User: What surface of the target does this nanobody cover? The target is the single-stranded DNA-binding protein of Thermospira aquatica.

Target sequence: MSKSVNVVVVEGGVVREPQIRYTSEGSAYTRFAIAHTAFSQKQAEKKETSYFEVTAWGKIAEICAAYLKKGRRIIVSGKLHKSRWEDPTGQKHAKVTITANDVKFMPPSKQKKNS

Starting nanobody: EVQLLESGGGLVQAGDSLRLSCAASGRTDFLIYMGWFRQAPGKEREFVAAIILVSGSTYYADSVKGRFTISRDNAKNTVYLQMNSLKPEDTAIYYCAASGMVGRGPLTRPSEYDYWGQGTQVTVSS

This is the structural model for those sequences.
């Protein structure tokens, strides 16, 4: 049983083609970014783009690496993962990523061809 | 709004071959993978084979490896199941299934598939 809820769902366009990678233990994974664009409440015509890094494992990673091209729109559902570390100079670092549980592939934005 | 239509089922004798087809229609450009499941009387629906449409990678249940081959014709939006060396235990309704989403579950589970055909009967007599 889970003690805490950790769920995120984000739609965005793939920033560049994901590349498949493997851990030393042979597990497939990929990391890529999606661009999520929204309109600013303060500036009605100004777009605000946020970049979210996605980590996918196993089957999800293999399919994402095989299917996704720059600009492909997807919906990622998963959970947030925050890592923190301090480098040898004492500088602190943090990184937030989405660990994908599901990826839905969206139609291209310019659908002029038949289905 | 994806529709799957199976064809090619029938009655054959043990040792015969049979080729099933599954044509996908409607909005098919979002499909990621397609597969075949089968259900014998009194049994649960079981995985047979699957193919990832873009890469062509294939997966098979142990019970059919070496005898069945899944393939695709992207121009026709159709997948095929070539069934060789058929046995009476292959008797079942065969269902085509497809998914437009990839999740953490294995391709062998029916819950990983969004769309299903009506099924086609395959009967293998002794």
């Amino acid at each position: 049983m889970s003690k805490s809820v950790n769920v995120v769902v984000v739609e965005g366009g793939v920033v560049r083609e994901p590349q498949i990678r493997y851990t030393s233990e042979g597990s497939a994974y990929t990391r890529f970014a999606i661009a999520h664009t929204a309109f600013s409440q303060k500036q009605a015509e100004k777009k605000e783009t946020s970049y979210f890094e996605v980590t996918a494992w196993g089957k999800i990673a293999e399919i994402c690496a095989a299917y996704l091209k720059k600009g492909r729109r997807i919906i990622v559902s998963g959970k947030l993962h925050k890592s923190r570390w301090e480098d040898p100079t004492g500088q602190k670092h943090a990184k937030v990523t989405i660990t994908a549980n599901d990826v839905k592939f969206m139609p291209p934005s310019k659908q002029k061809k038949n289905s | 709004e994806v529709q799957l239509l199976e064809s090619g089922g029938g009655l054959v004798q043990a040792g015969d071959s049979l080729r099933l087809s599954c044509a996908a229609s409607g909005r098919t450009d979002f499909l990621i993978y397609m597969g075949w499941f089968r259900q014998a009387p009194g049994k649960e629906r079981e995985f047979v084979a699957a193919i990832i449409l873009v890469s062509g990678s294939t997966y098979y249940a142990d019970s059919v490896k070496g005898r069945f081959t899944i393939s695709r014709d992207n121009a026709k939006n159709t997948v095929y199941l070539q069934m060789n060396s058929l046995k009476p235990e292959d008797t079942a309704i065969y269902y085509c299934a497809a998914s437009g989403m990839v999740g953490r579950g294995p391709l062998t589970r029916p819950s990983e598939y969004d769309y299903w055909g009506q099924g086609t009967q395959v009967t293998v007599s002794s």

Reply: It covers a helix bearing target K59, I60, I63 and Y67, the neighbouring strand from N101 to F105, and the loop beyond. Binder I32 in CDR1 rests on target I63, Y67 and F105, while CDR2 touches the helix. In CDR3, binder V102 lies against the helix and pairs its backbone with target V103.

Numbering is sequential along each chain, not an antibody scheme. All structures and outcomes here are model predictions, and experiments might show different effects on binding.

User: With the starting design as the baseline, how does I52->V + R104->L + L107->R do?

Reply: It scores level with the baseline. Binder V52 still touches target I63, and L104 keeps its backbone bond to target N101 while adding contact with I60. Binder R107 leaves target K59 for a salt bridge with D102. Gains elsewhere may be offset by CDR3 losing backbone hydrogen bonds to target K59. The edits are not kept.

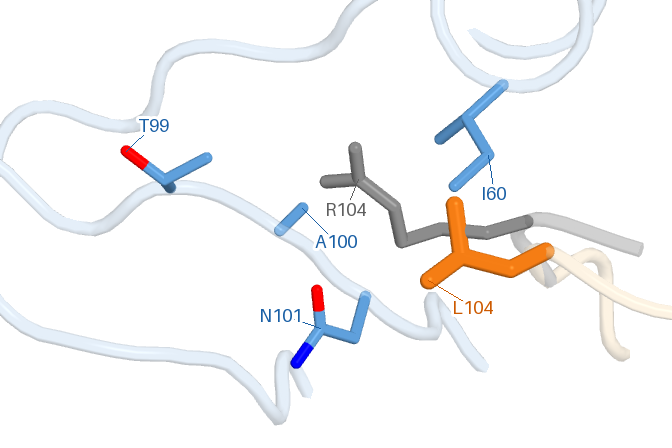
R104->L beside target I60 and N101, with the old side chain gray, the new one orange and target residues blue. Throughout, dashed lines are the polar contacts of just the one model drawn; the discussion ignores those that don't recur across predictions.

User: What about Y59->H + P106->L + L107->I?

Reply: The score hardly moves, so the baseline stays. Binder Y59 and P106 only graze the target, and none of the replacements holds a steady contact. Position 107 lets go of target K59, while binder F30 gains target F105. The edited positions look peripheral.

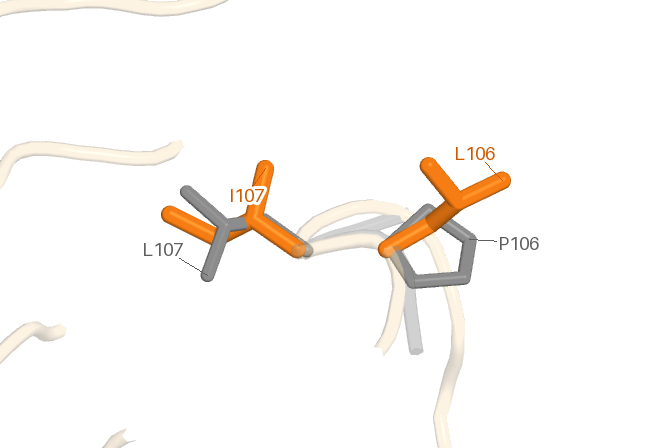
L107->I and P106->L, with the old binder laid onto the new pose and no target residue near enough to draw.

User: And R27->K + F30->L + G100->P?

Reply: This mutant scores below the baseline, and its placement is uncertain. Binder R27 has no steady contact to lose, but F30 lies on target P107, and G100 skims target K104 and F105. Losing the aromatic ring could matter, as could proline's rigid backbone beside the strand.

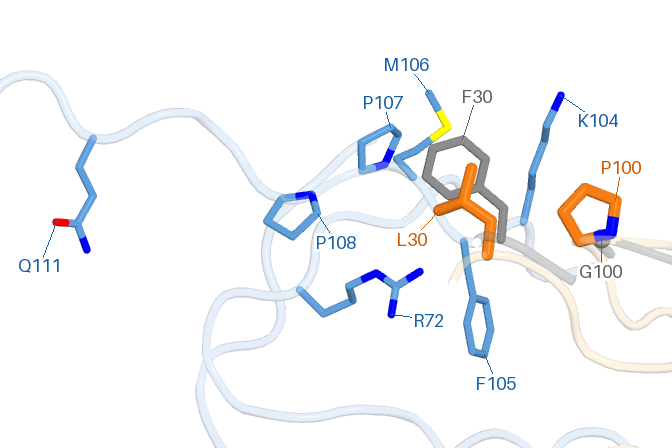
F30->L and G100->P with target R72 and K104 through P108.

User: Does G26->T + P106->Y change anything?

Reply: It scores about the same and is not carried forward. Neither position holds the target steadily before or after, which probably explains the tolerance. Binder F30 picks up target P108, while binder G103 and G105 lose their backbone bonds to target K59.

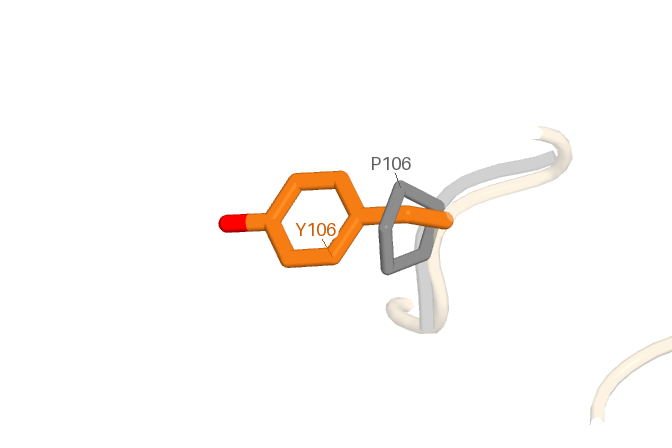
P106->Y, with the old binder laid onto the new pose and no target residue within drawing range.

User: How does I32->R + Y33->F + Y59->H fare?

Reply: It scores far below the baseline, with no reliable pose. Binder Y33 and Y59 barely reach the target, and H59 has already appeared in a neutral mutant. The likeliest cause is charged arginine replacing I32 against the hydrophobic target I63, Y67 and F105, though losing the Y33 hydroxyl may contribute.

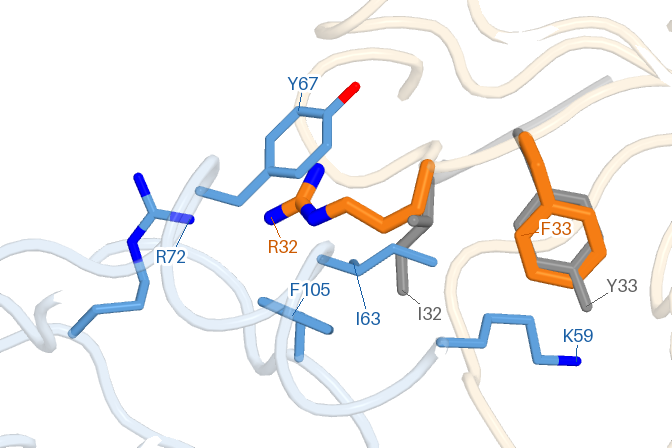
I32->R and Y33->F near target K59, I63, Y67 and F105.

User: What happens with F30->Y + I32->N + Y33->M?

Reply: The result is below the baseline, and the model cannot place the binder with confidence. Asparagine is polar and would cover the hydrophobic patch under binder I32 poorly. That is only an inference, since F30, on target P107, and Y33 change too.

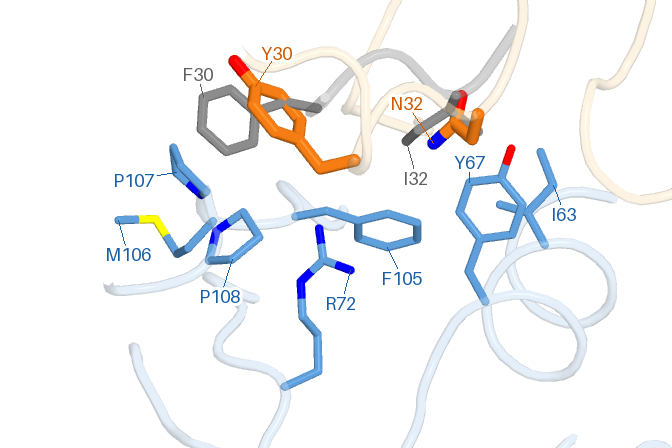
I32->N and F30->Y with target I63, Y67, F105 and P107.

User: And G100->A + M101->R + G103->S, all in CDR3?

Reply: This one scores far above the baseline and replaces it. Binder A100 forms a backbone-to-backbone hydrogen bond with target F105, extending the pairing along the strand. Binder R101 still lies against target K104, and its positive charge makes a salt bridge with D102. Binder S103 keeps the bond to target K59 and also touches D102, while binder F30 gains target F105. Replacing glycines may steady the loop, but no edit can take the credit alone.

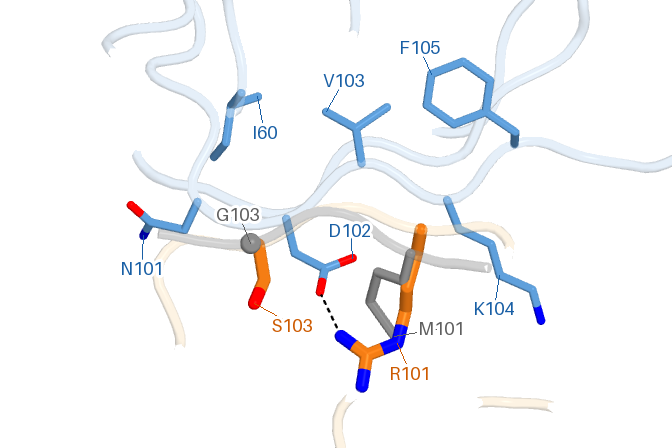
M101->R and G103->S along the target strand from N101 to F105.

User: On that baseline, what does R27->V + L31->I + V54->T do?

Reply: It scores above the baseline, and all the edits are carried forward. Binder V27 touches target P108 as the arginine does, but without the charge. Binder I31 gains a backbone hydrogen bond to target Y67, whereas T54 loses one and stays against the ring. Binder D29 forms a salt bridge with target R72, so CDR1 may be better seated.

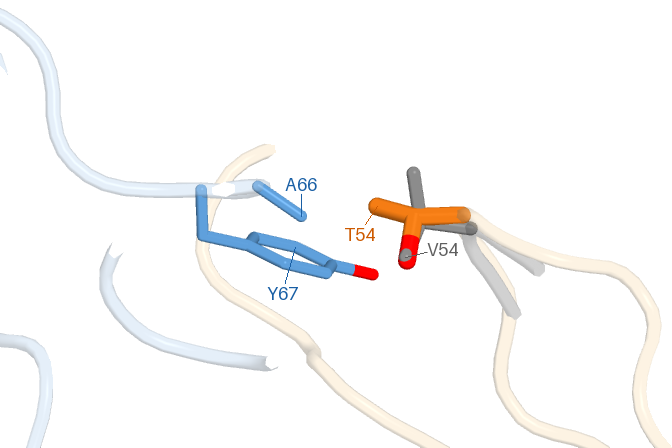
V54->T beside target A66 and Y67.

User: How about S103->P + R104->V?

Reply: The mutant falls far below the baseline, and no dependable pose emerges. Binder S103 and R104 make backbone bonds to target K59 and N101 respectively. Proline lacks an amide hydrogen and restricts the backbone, while valine branches close to it, so either could distort this turn.

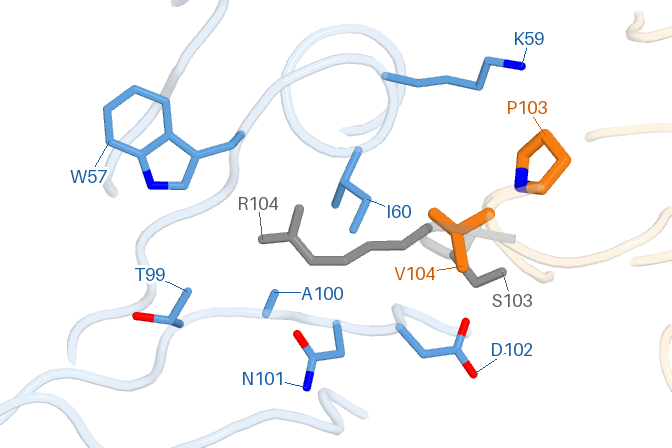
R104->V and S103->P near target K59, I60, N101 and D102.

User: What comes of I31->P + I32->V + S103->R?

Reply: It scores below the baseline. Binder P31 loses the bond to target Y67. The shorter V32 still touches target Y67 and F105, but gives up I63 and its own bond to Y67. Binder R103 gains a salt bridge with target D102, apparently too little to offset a looser CDR1.

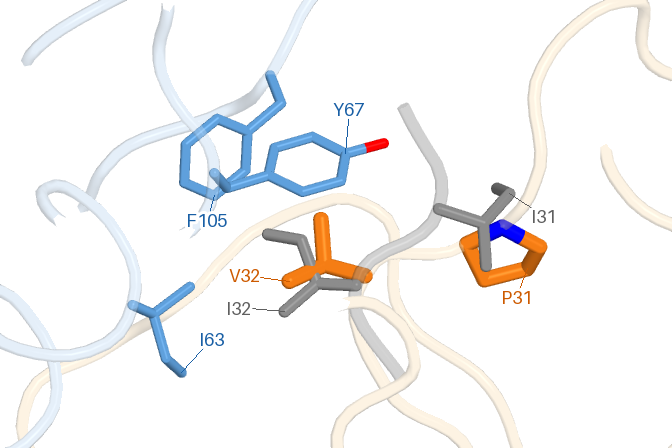
I32->V and I31->P with target I63, Y67 and F105.

User: And V102->E + S103->R + R104->N?

Reply: That scores far below the baseline, leaving the binding mode unresolved. Binder V102 nestles against target K59, I60 and I63, and glutamate would probably have to bury its charge beside those isoleucines. The accompanying edits may also disturb the backbone bonds to target K59 and N101.

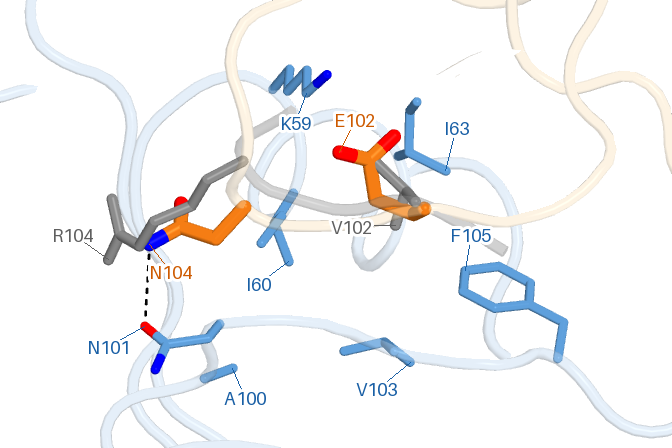
V102->E and R104->N among target K59, I60, I63, N101 and V103.

User: How does D29->E + F30->I + I32->L compare?

Reply: Its score is below the baseline's. Binder L32 retains the isoleucine's contacts, and E29 switches its salt bridge from target R72 to K104. Binder I30 leaves the stretch from target F105 to P108 for Y67 and R72, and binder V27 loses target P108. Releasing that loop is a plausible cost.

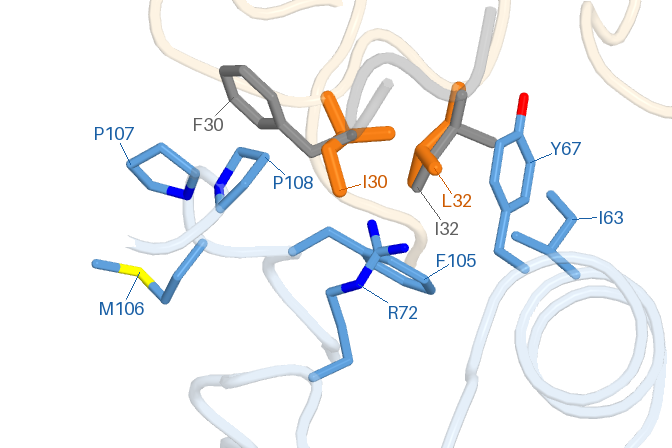
F30->I and I32->L with target Y67, R72 and F105 through P108.

User: What about D29->Y + I32->F?

Reply: The pair scores far below the baseline, without a trustworthy pose. Tyrosine cannot make binder D29's salt bridge with target R72. Phenylalanine is hydrophobic like I32, but may be too bulky for the space against target I63, Y67 and F105.

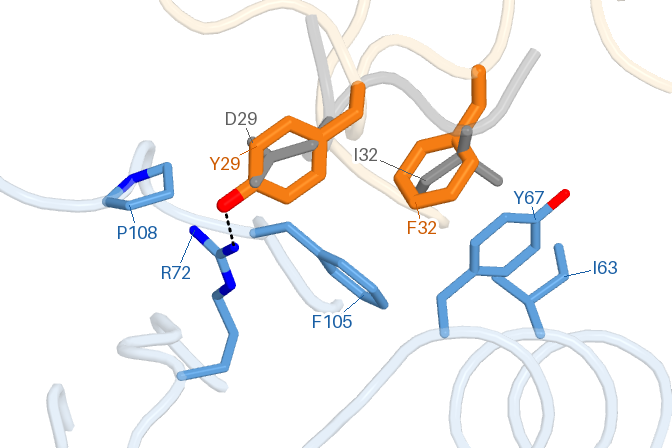
I32->F and D29->Y near target I63, Y67, R72 and F105.

User: Where does V102->I + S103->P + R104->I land?

Reply: Far below the baseline, with the binder's position in doubt. The replaced residues all make backbone bonds, to target V103, K59 and N101 respectively. Proline beside a branched residue may again bend the turn unfavorably, so this says little about I102 alone.

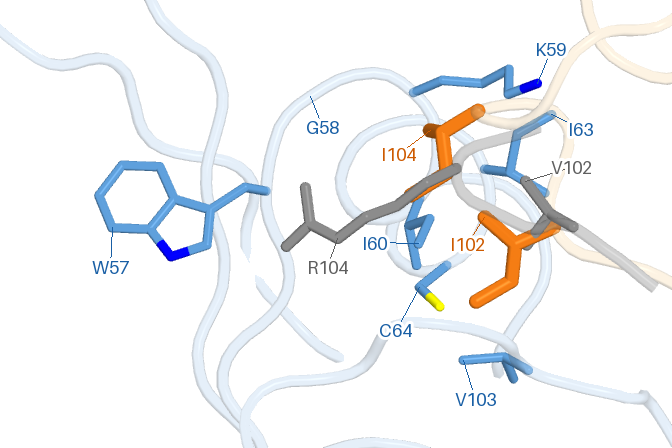
V102->I and R104->I near target K59, I60, I63 and V103, with the mutant laid onto the earlier design's pose.

User: And D29->Y + F30->M + L53->V?

Reply: This scores below the baseline. Binder Y29 trades the salt bridge with target R72 for contact with P108, which binder V27 loses. Of the surface under F30, flexible M30 keeps only target P107. Position 53 grazes target Y67 either way, so the CDR1 losses are the likelier explanation.

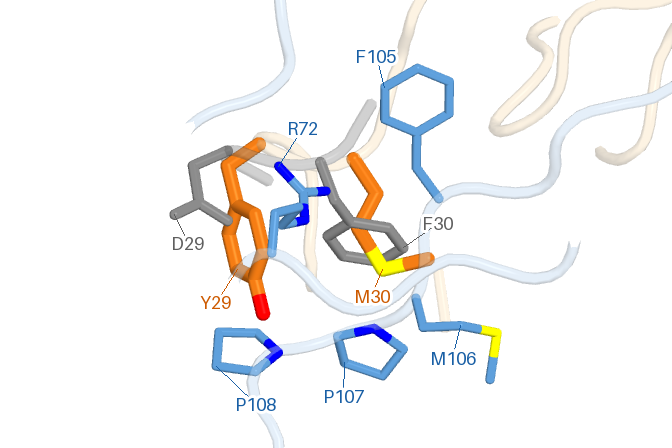
F30->M and D29->Y with target R72 and F105 through P108.

User: What does L53->T + S103->Y do?

Reply: It drops far below the baseline. Binder T53 gains a hydrogen bond to target Y67, while Y103 still touches target D102 but loses the backbone bond to K59. A large ring may strain the turn, though these contacts hardly explain so steep a fall.

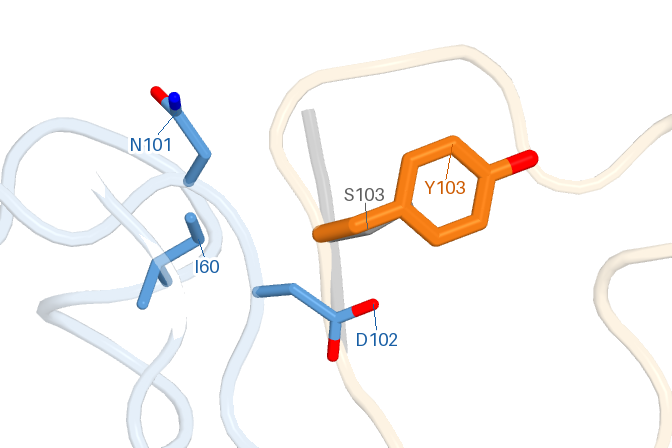
S103->Y beside target I60, N101 and D102.

User: How does T54->K + L107->N fare?

Reply: It scores above the baseline and takes its place. Binder K54 stays on target Y67 and reaches A66, touching it and hydrogen-bonding to its backbone. Lysine's long carbon chain and terminal amine suit that combination. Binder N107 has no steady contact, so K54 is the likelier contributor. The gain comes despite binder R101 losing its salt bridge with target D102.

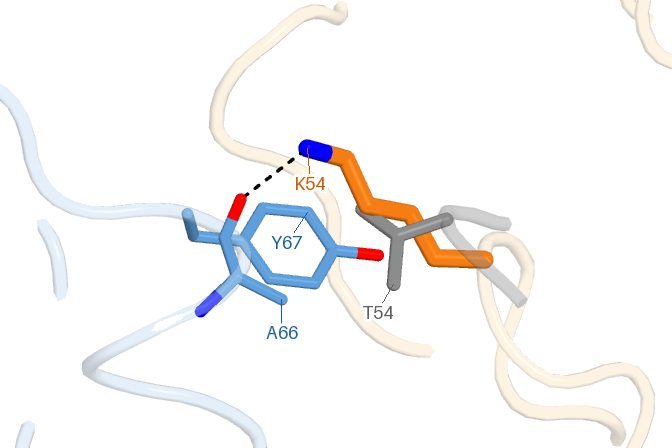
T54->K beside target A66 and Y67.

User: And F30->Y + I32->V + S103->P?

Reply: The mutant scores far below the baseline. Binder Y30 keeps the phenylalanine's contacts, but V32 again loses target I63, despite gaining a backbone bond to Y67. Binder P103 shifts from target D102 to I63, and binder Y33 and G105 lose their bonds to target K59. Proline may be rearranging CDR3.

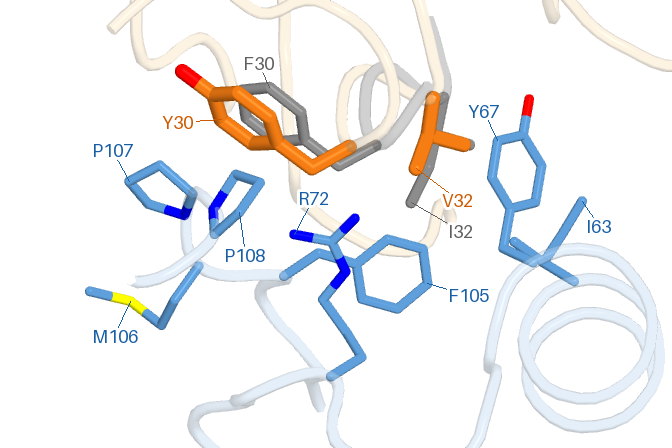
F30->Y and I32->V with target I63, Y67 and F105 through P108.

User: Which design is best overall?

Reply: The one carrying R27->V + L31->I + V54->K + G100->A + M101->R + G103->S + L107->N. It scores far above the start, with a confidently predicted interface.

Final nanobody: EVQLLESGGGLVQAGDSLRLSCAASGVTDFIIYMGWFRQAPGKEREFVAAIILKSGSTYYADSVKGRFTISRDNAKNTVYLQMNSLKPEDTAIYYCAASARVSRGPNTRPSEYDYWGQGTQVTVSS

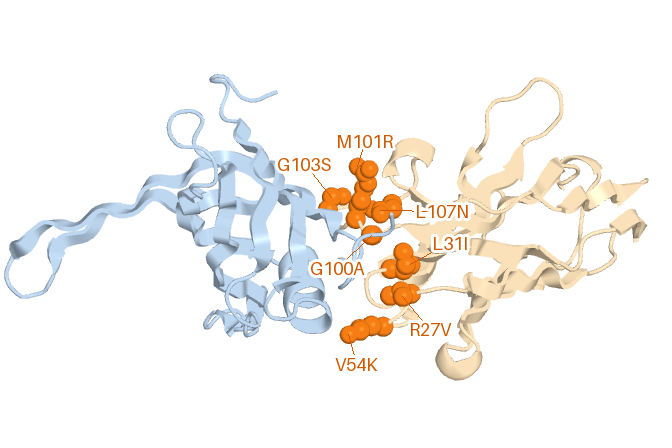
The whole final complex, with the target pale blue, the binder pale orange and side chains that differ from the start as orange spheres.

User: What does this target want from a binder?

Reply: The predictions favor compact hydrophobic side chains on the helix: binder I32 on target I63, Y67 and F105, and binder V102 on target K59, I60 and I63. They also favor phenylalanine at binder 30, covering target F105 through P108, and a CDR3 backbone that pairs with the strand through binder A100 and V102 and bonds to target K59.

Around that core, the best design pairs binder D29 and D114 with target R72 and K104, and reaches target A66 with binder K54. Binder 26, 106 and 107 appear tolerant.

The predictions disfavor polar, bulky or shortened side chains at binder 32, a negative charge at 102, and proline or large residues at 103, where serine fits. Because edits come in groups, these preferences for individual positions remain inferences.